Scientist: The target is the cell shape determination protein CcmA from Pseudomonadota: MESHGGKIEGPFAVDRDLTIHGMVAGQATVRSGCRLVLRGTVTSDLVIEPGAYAAVHGMVNGTVINQGGHVEIHGMVGAVVDTAPSSRTVIAHGAVITRRT

The starting antibody Fv, numbered sequentially along each chain, is: VH: DVQLQESGPSLVKPSQTLSLTCSVTGDSITNGAWSWIRKFPGNRLEYMGFVTALGNTGYNPSLKSRISITRDTSKNQYYLDLNSVTTEDTATYYCANYELDYWGQGTLVTVSA VL: DIVLTQSPATLSVTPGNSVSLSCRASQSVRNYLHWYQQKSHESPRLLIKYASESVSGIPSRFSGSGSGTDFTLSINSVETEDFGMYFCQQNLNFLLTFGGGTKLEIK

Predicted structure:
């Protein structure tokens, strides 16, 4: 899996399988069929398209918006919103959701 | 009940690194996120930053080049390092959980030649 | 940075009277605004969460109101134990900020 350790100016589309250790300054979107492992920070929203996968070990300052993919939250996120019946969001033990929704 | 306690030096010389420890009892620091806050002599509070159980951090931009917050989950402790201190860093330092509903008692750190 | 501006800086009151403390945010924080009390030689104590929600163990004379950018902490019939510093705090984003504080003192 490809790895990125620097700063990416958002909005940014994850259009291949990717591990991010650095920062996305803005919104990140995980495209259908793509896998993200986030160990760094997304400073705004993380959007998960239908059929996309994300594992959040780092931080999402904004909202994790699951539009029909599979999301595992282990780190710290502002909020979580599932927008489709197919959305599958798992909040792991020890994860932090900082804002009441 | 979660309890937090700060420890470290009460006097630090200018240009040195201020290093503090927060010892947490009653819960594991693998649950949630953990903060450092300071109160200046004028009664102003400043949020310094946090560390998550997985080691992710967020820092006050005014401190970003000088601050490091780390943790040791095996000791159930987290730490503050503040580099290159000046007399303006004289304050009472608090550790707290991220939600700020559990606070340590605070420790006064004076920066003086 | 979200700046919280508290006023007045100092408020002198005779015990038994009621007071209101103001907190203004530089941008909307919705209801993600909390109030703390800090007495001399003590750690801060949470009084009100989410602008207006009561906290267990806090006397009912404390209440909060407001949303968006303008918030008020009210203390009905101030008691001598209420003197000290009061801070507002926001958590709209991960980087928390405090207001400059209001000192409540005996008149």

All structures and binding outcomes here are predicted, not measured.

Scientist: VH E99, in CDR-H3, has no consistent contact with the target. What does E99Q do?

Colleague: It is predicted to strengthen binding and becomes the running best. Glutamine only grazes target V96, so the contacts explain little; shedding a charge near the interface may help.

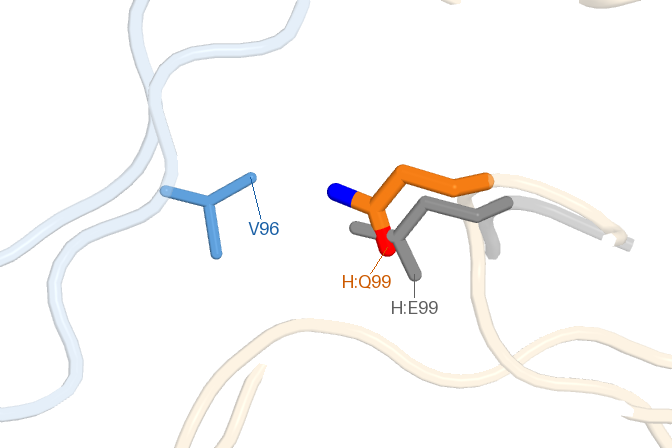
VH E99Q near target V96, with the old side chain gray, the new one orange and target residues blue. The close-ups each come from a single predicted structure, whose polar contacts are dashed; the text counts only contacts that most of the models share.

Scientist: VH T52, in CDR-H2, rests against target M76. What about T52N?

Colleague: The modelled interaction gets much weaker. No reliable binding arrangement emerges, so the cause is unclear.

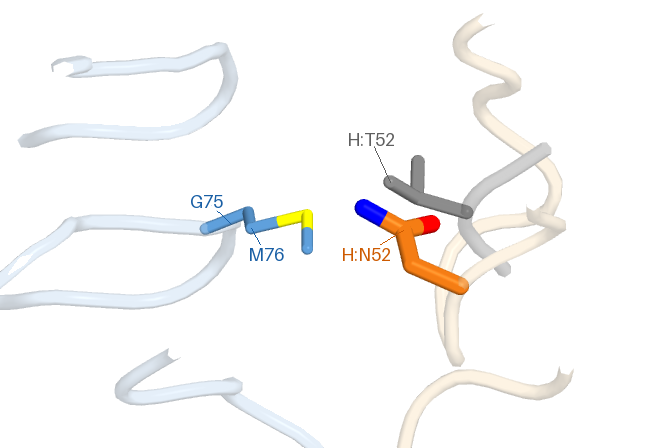
VH T52N with target G75 and M76.

Scientist: VH N31, in CDR-H1, hydrogen-bonds to target H93. How does N31D fare?

Colleague: It is predicted to be neutral and is not kept. Aspartate lies against target H93 and G94, perhaps making up for the lost hydrogen bond.

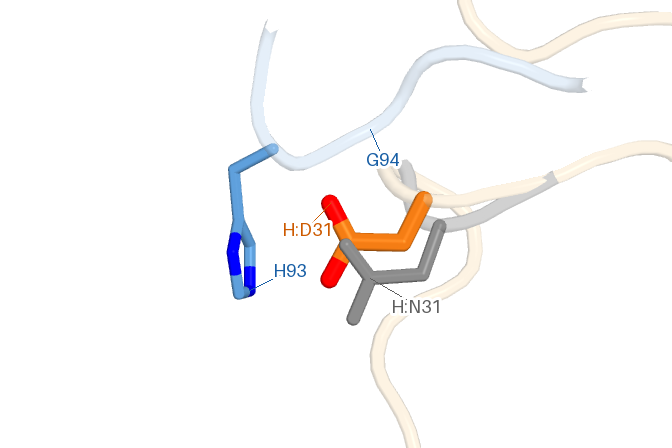
VH N31D with target H93 and G94.

Scientist: And VL N91E, in CDR-L3? The asparagine hydrogen-bonds to the backbone of target T98.

Colleague: That design comes out far behind in the prediction. Glutamate forms a salt bridge with target R100, but the T98 bond goes, as do CDR-H1's hydrogen bonds to target H93 and G94. A charged side chain that cannot donate a hydrogen bond probably fits poorly here.

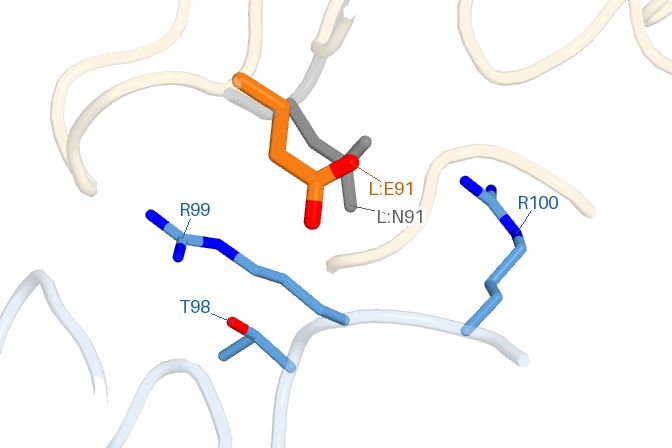
VL N91E with target T98, R99 and R100.

Scientist: VL F94, in CDR-L3, covers target M59, V60, N61, M76, V77 and T98, and its backbone bonds to N61. What happens with F94I?

Colleague: Predicted binding is about unchanged, so phenylalanine stays. Isoleucine keeps the backbone bond and touches target N61, M76 and V77, suggesting that a smaller hydrophobic group can suffice.

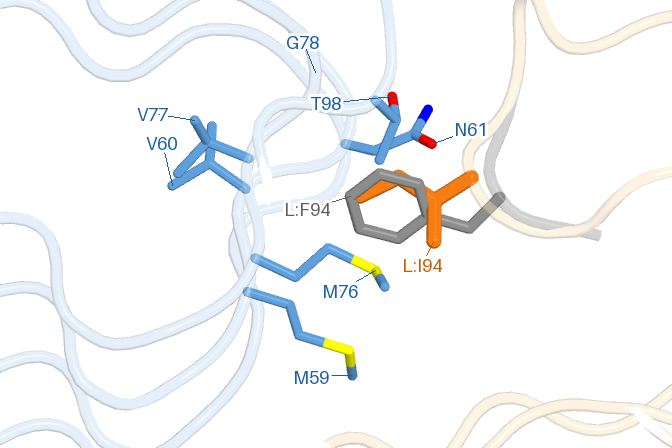
VL F94I with target M59 to N61, M76 to G78 and T98.

Scientist: Suppose VH T52, against target M76, takes the mutation T52V.

Colleague: That is predicted to destabilize the complex greatly. Valine still meets M76, but hydrogen bonds vanish from VH G32 to target G94 and from VL N91 to target T98. Since the shapes are similar, threonine's polar group may help position the surrounding loops.

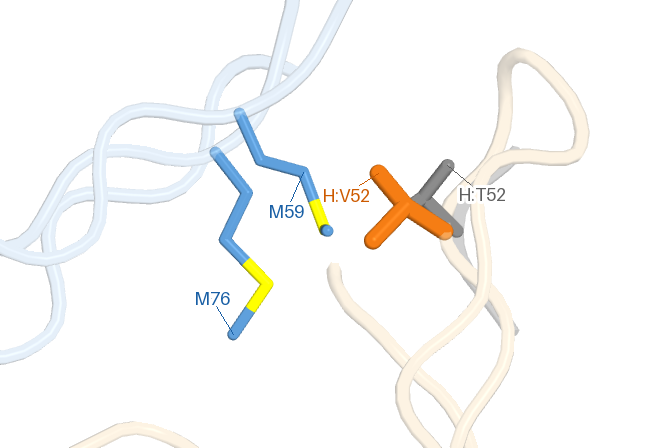
VH T52V with target M59 and M76.

Scientist: What about VH L54N with VL N93E and F94H? The leucine contacts target H57 and H74, the asparagine brushes target N61 and R99, and the phenylalanine spans the patch around target M76.

Colleague: Together they are predicted to weaken binding. VH N54 bonds to the target H57 backbone, VL E93 makes no lasting contact, and VL H94 retains only target M76, V77 and T98. Reduced hydrophobic contact may be responsible, though no mutation can be singled out.

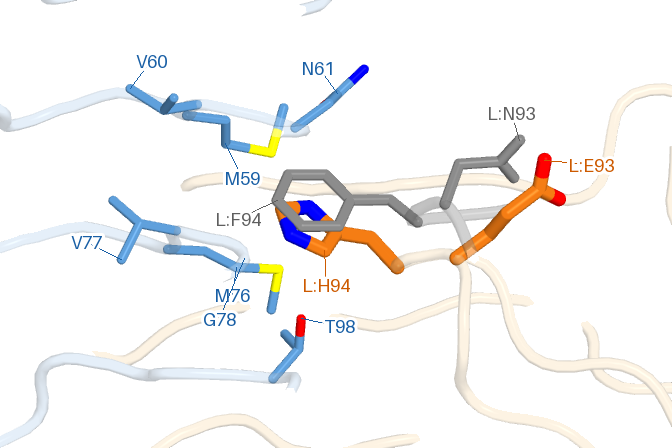
VL F94H and N93E with target M59 to N61, M76 to G78 and T98.

Scientist: Consider VH F50T and Y98W with VL F94Y. All the original rings touch target M76; VH F50 also meets target M59, and VH Y98 target T98.

Colleague: The combination is predicted to be strongly deleterious. The antibody shifts: threonine loses target M59, tryptophan adds V96, and tyrosine loses V77 and T98. CDR-H1's hydrogen bonds to target H93 and G94 also break. Resizing several side chains around M76 probably spoils the fit.

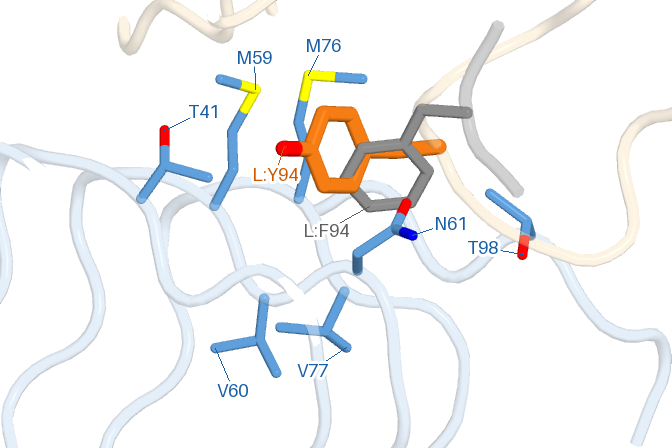
VL F94Y with target residues including M59, N61, M76 and T98.

Scientist: VH N56, in CDR-H2, sits against target M59. How does N56L do?

Colleague: It comes out ahead in the prediction and joins VH E99Q in the running best. Leucine settles on target G58 and G75, where the absence of side chains plausibly lets a hydrophobic group approach the backbone. VH A33 gains target V96 and VL N93 bonds to target N61, although CDR-H1 loses its bonds to H93 and G94.

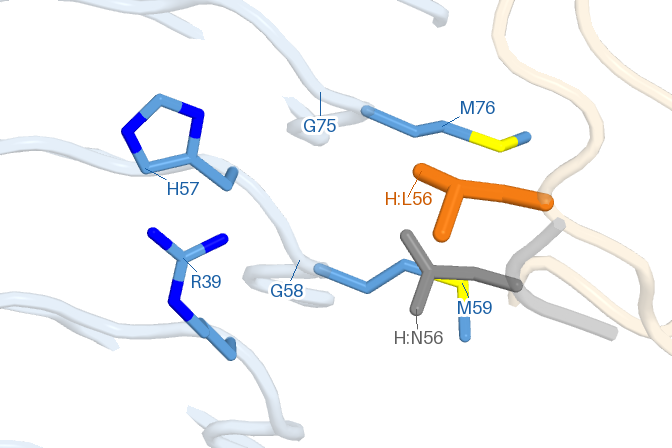
VH N56L with target residues including G58, M59 and G75.

Scientist: VL N91 now bonds to the target T98 backbone and, through its own backbone, to target R99. What does N91E do here?

Colleague: The modelled interaction gets weaker. Only the R99 bond survives, and VL E53 loses its salt bridge with target R100. Again, the charge seems to unsettle nearby polar contacts.

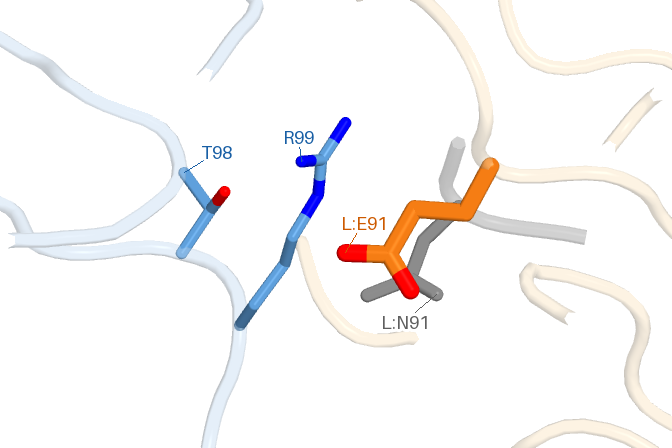
VL N91E with target T98 and R99.

Scientist: And VH T52N and A53S with VL V29I? The threonine contacts target M76 and V96, the alanine skims target G94, and the valine has no regular target partner.

Colleague: This design is predicted to weaken binding considerably. Serine bonds to the target G94 backbone, but asparagine hardly reaches target G75 and M76, and isoleucine stays uninvolved. Looser packing around M76 may contribute, though the mutations are not separated.

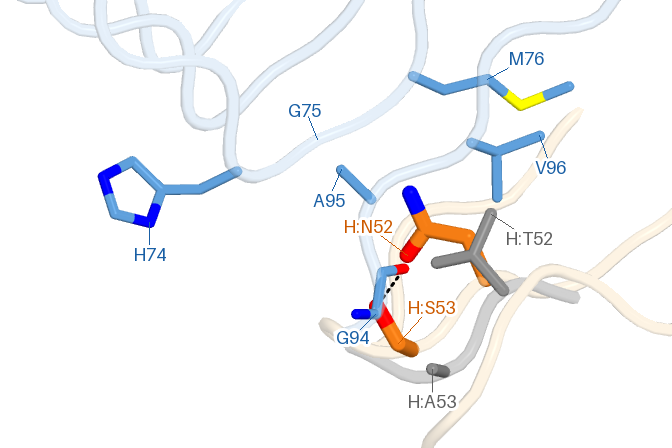
VH T52N and A53S with target H74 to M76 and G94 to V96.

Scientist: VH Y98, in CDR-H3, presses on target M76 and T98. Does Y98F matter?

Colleague: It comes out level in the prediction and is not adopted. Phenylalanine keeps both contacts, so the ring probably matters more than the hydroxyl. VL N91 loses its bond to target T98 here too, so that loss alone need not be costly.

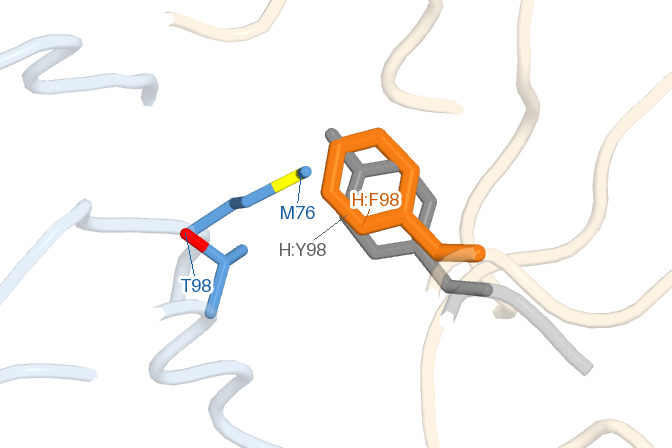
VH Y98F with target M76 and T98.

Scientist: What about VH T52N, A53N and Y98F together? As before, the old residues touch target M76 and V96, just reach G94, and contact M76 and T98, respectively.

Colleague: They are predicted to stabilize the complex, and all enter the running best. VH N52 and F98 both contact target M76. VH N53 hydrogen-bonds to the backbones of target H74 and G94 and lies against V96, while VH N31 regains its bond to target H93. Bridging those target loops may be what makes T52N acceptable here, but A53N never appears alone, so the credit belongs to the combination.

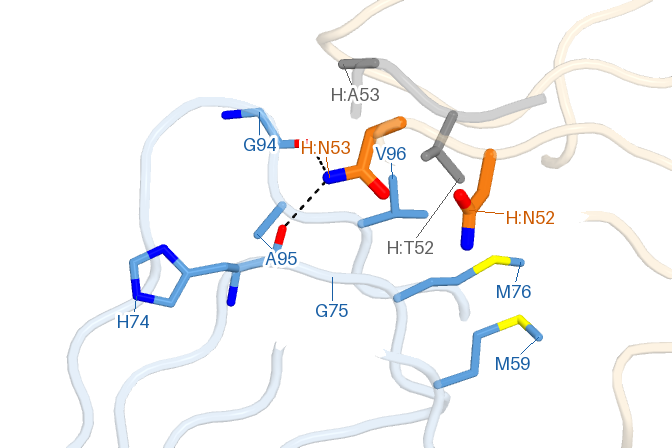
VH A53N and T52N with target residues including H74, M76, G94 and V96.

Scientist: How do VH F50P, VL Y32F and VL Y50V fare? VH F50 covers target M59 and M76, VL Y32 leans on target R99, and VL Y50 contacts target R100 and bonds to its backbone.

Colleague: They fall far behind in the prediction, with no dependable placement on the target. Removing rings and hydroxyls could cost contacts, and proline could distort the strand, but the blame cannot be divided.

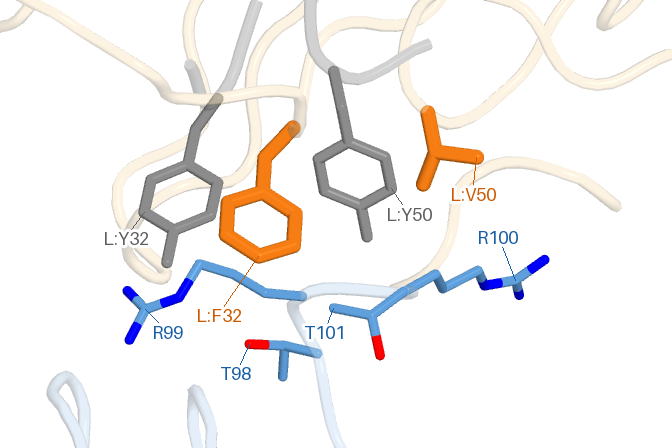
VL Y32F and Y50V with target T98 to T101.

Scientist: And VH F50N alone, replacing the ring on target M59 and M76?

Colleague: That is predicted to be highly deleterious, and the complex has no trustworthy geometry. A small polar amide probably cannot replace an aromatic face against flexible, hydrophobic methionines.

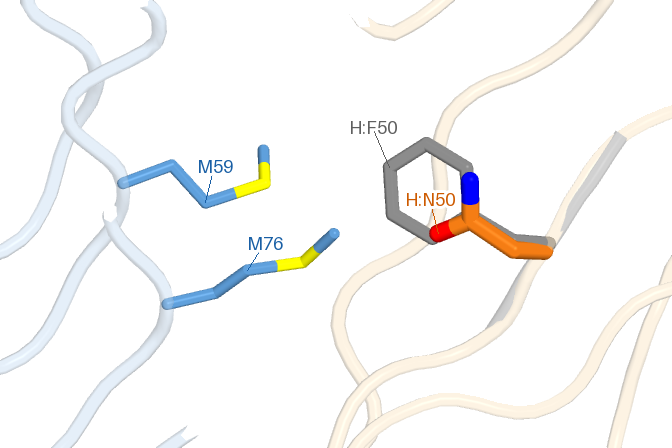
VH F50N laid onto the earlier design's pose, with target M59 and M76.

Scientist: What about VH N31Y and A33F with VL Y32W? The asparagine bonds to target H93 and touches G94, the alanine meets target M76, and the tyrosine meets target R99.

Colleague: The modelled interaction gets far weaker, and no convincing arrangement is found. Every replacement is bulkier, so crowding is plausible but unconfirmed.

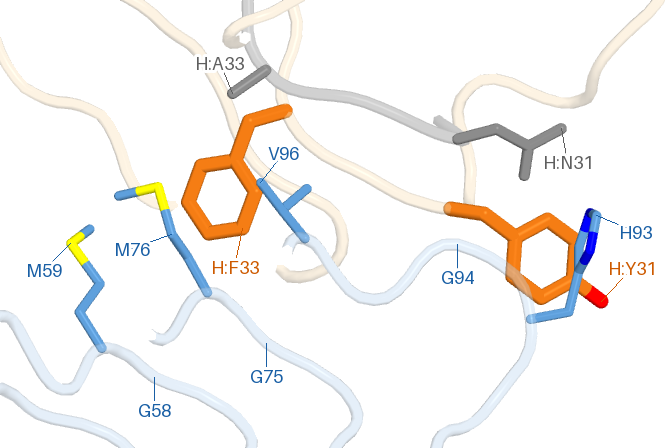
VH A33F and N31Y with target residues including M76, H93 and G94.

Scientist: Which design is best overall?

Colleague: The one carrying VH T52N, A53N, N56L, Y98F and E99Q, which comes out far ahead of the start in the prediction, with a confidently modelled interface. Its sequence is: VH: DVQLQESGPSLVKPSQTLSLTCSVTGDSITNGAWSWIRKFPGNRLEYMGFVNNLGLTGYNPSLKSRISITRDTSKNQYYLDLNSVTTEDTATYYCANFQLDYWGQGTLVTVSA VL: DIVLTQSPATLSVTPGNSVSLSCRASQSVRNYLHWYQQKSHESPRLLIKYASESVSGIPSRFSGSGSGTDFTLSINSVETEDFGMYFCQQNLNFLLTFGGGTKLEIK

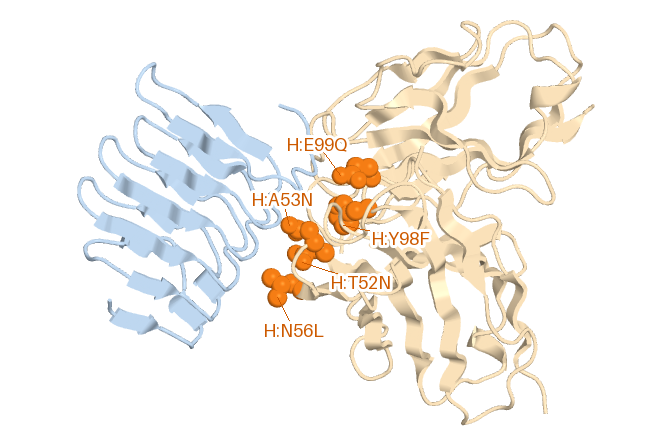
The final complex, with the target pale blue, the binder pale orange and side chains differing from the start as orange spheres.

Scientist: What does this target want from a binder?

Colleague: The predictions favor hydrophobic cover over target M59 and M76: a ring at VH 50, phenylalanine or tyrosine at VH 98, phenylalanine or isoleucine at VL 94, and leucine nearby at VH 56. Around that core, they favor neutral polar groups, with glutamine at VH 99, VH N53 reaching the target H74 and G94 backbones, and VL N91 reaching that of target T98. Target R99 and R100 are met by VL Y32, Y50 and E53.

They disfavor glutamate at VL 91, a small polar residue at VH 50, and enlarging VH 31, VH 33 and VL 32 together. At VH 52 they favor keeping threonine over valine or asparagine, except where asparagine comes with VH A53N and Y98F.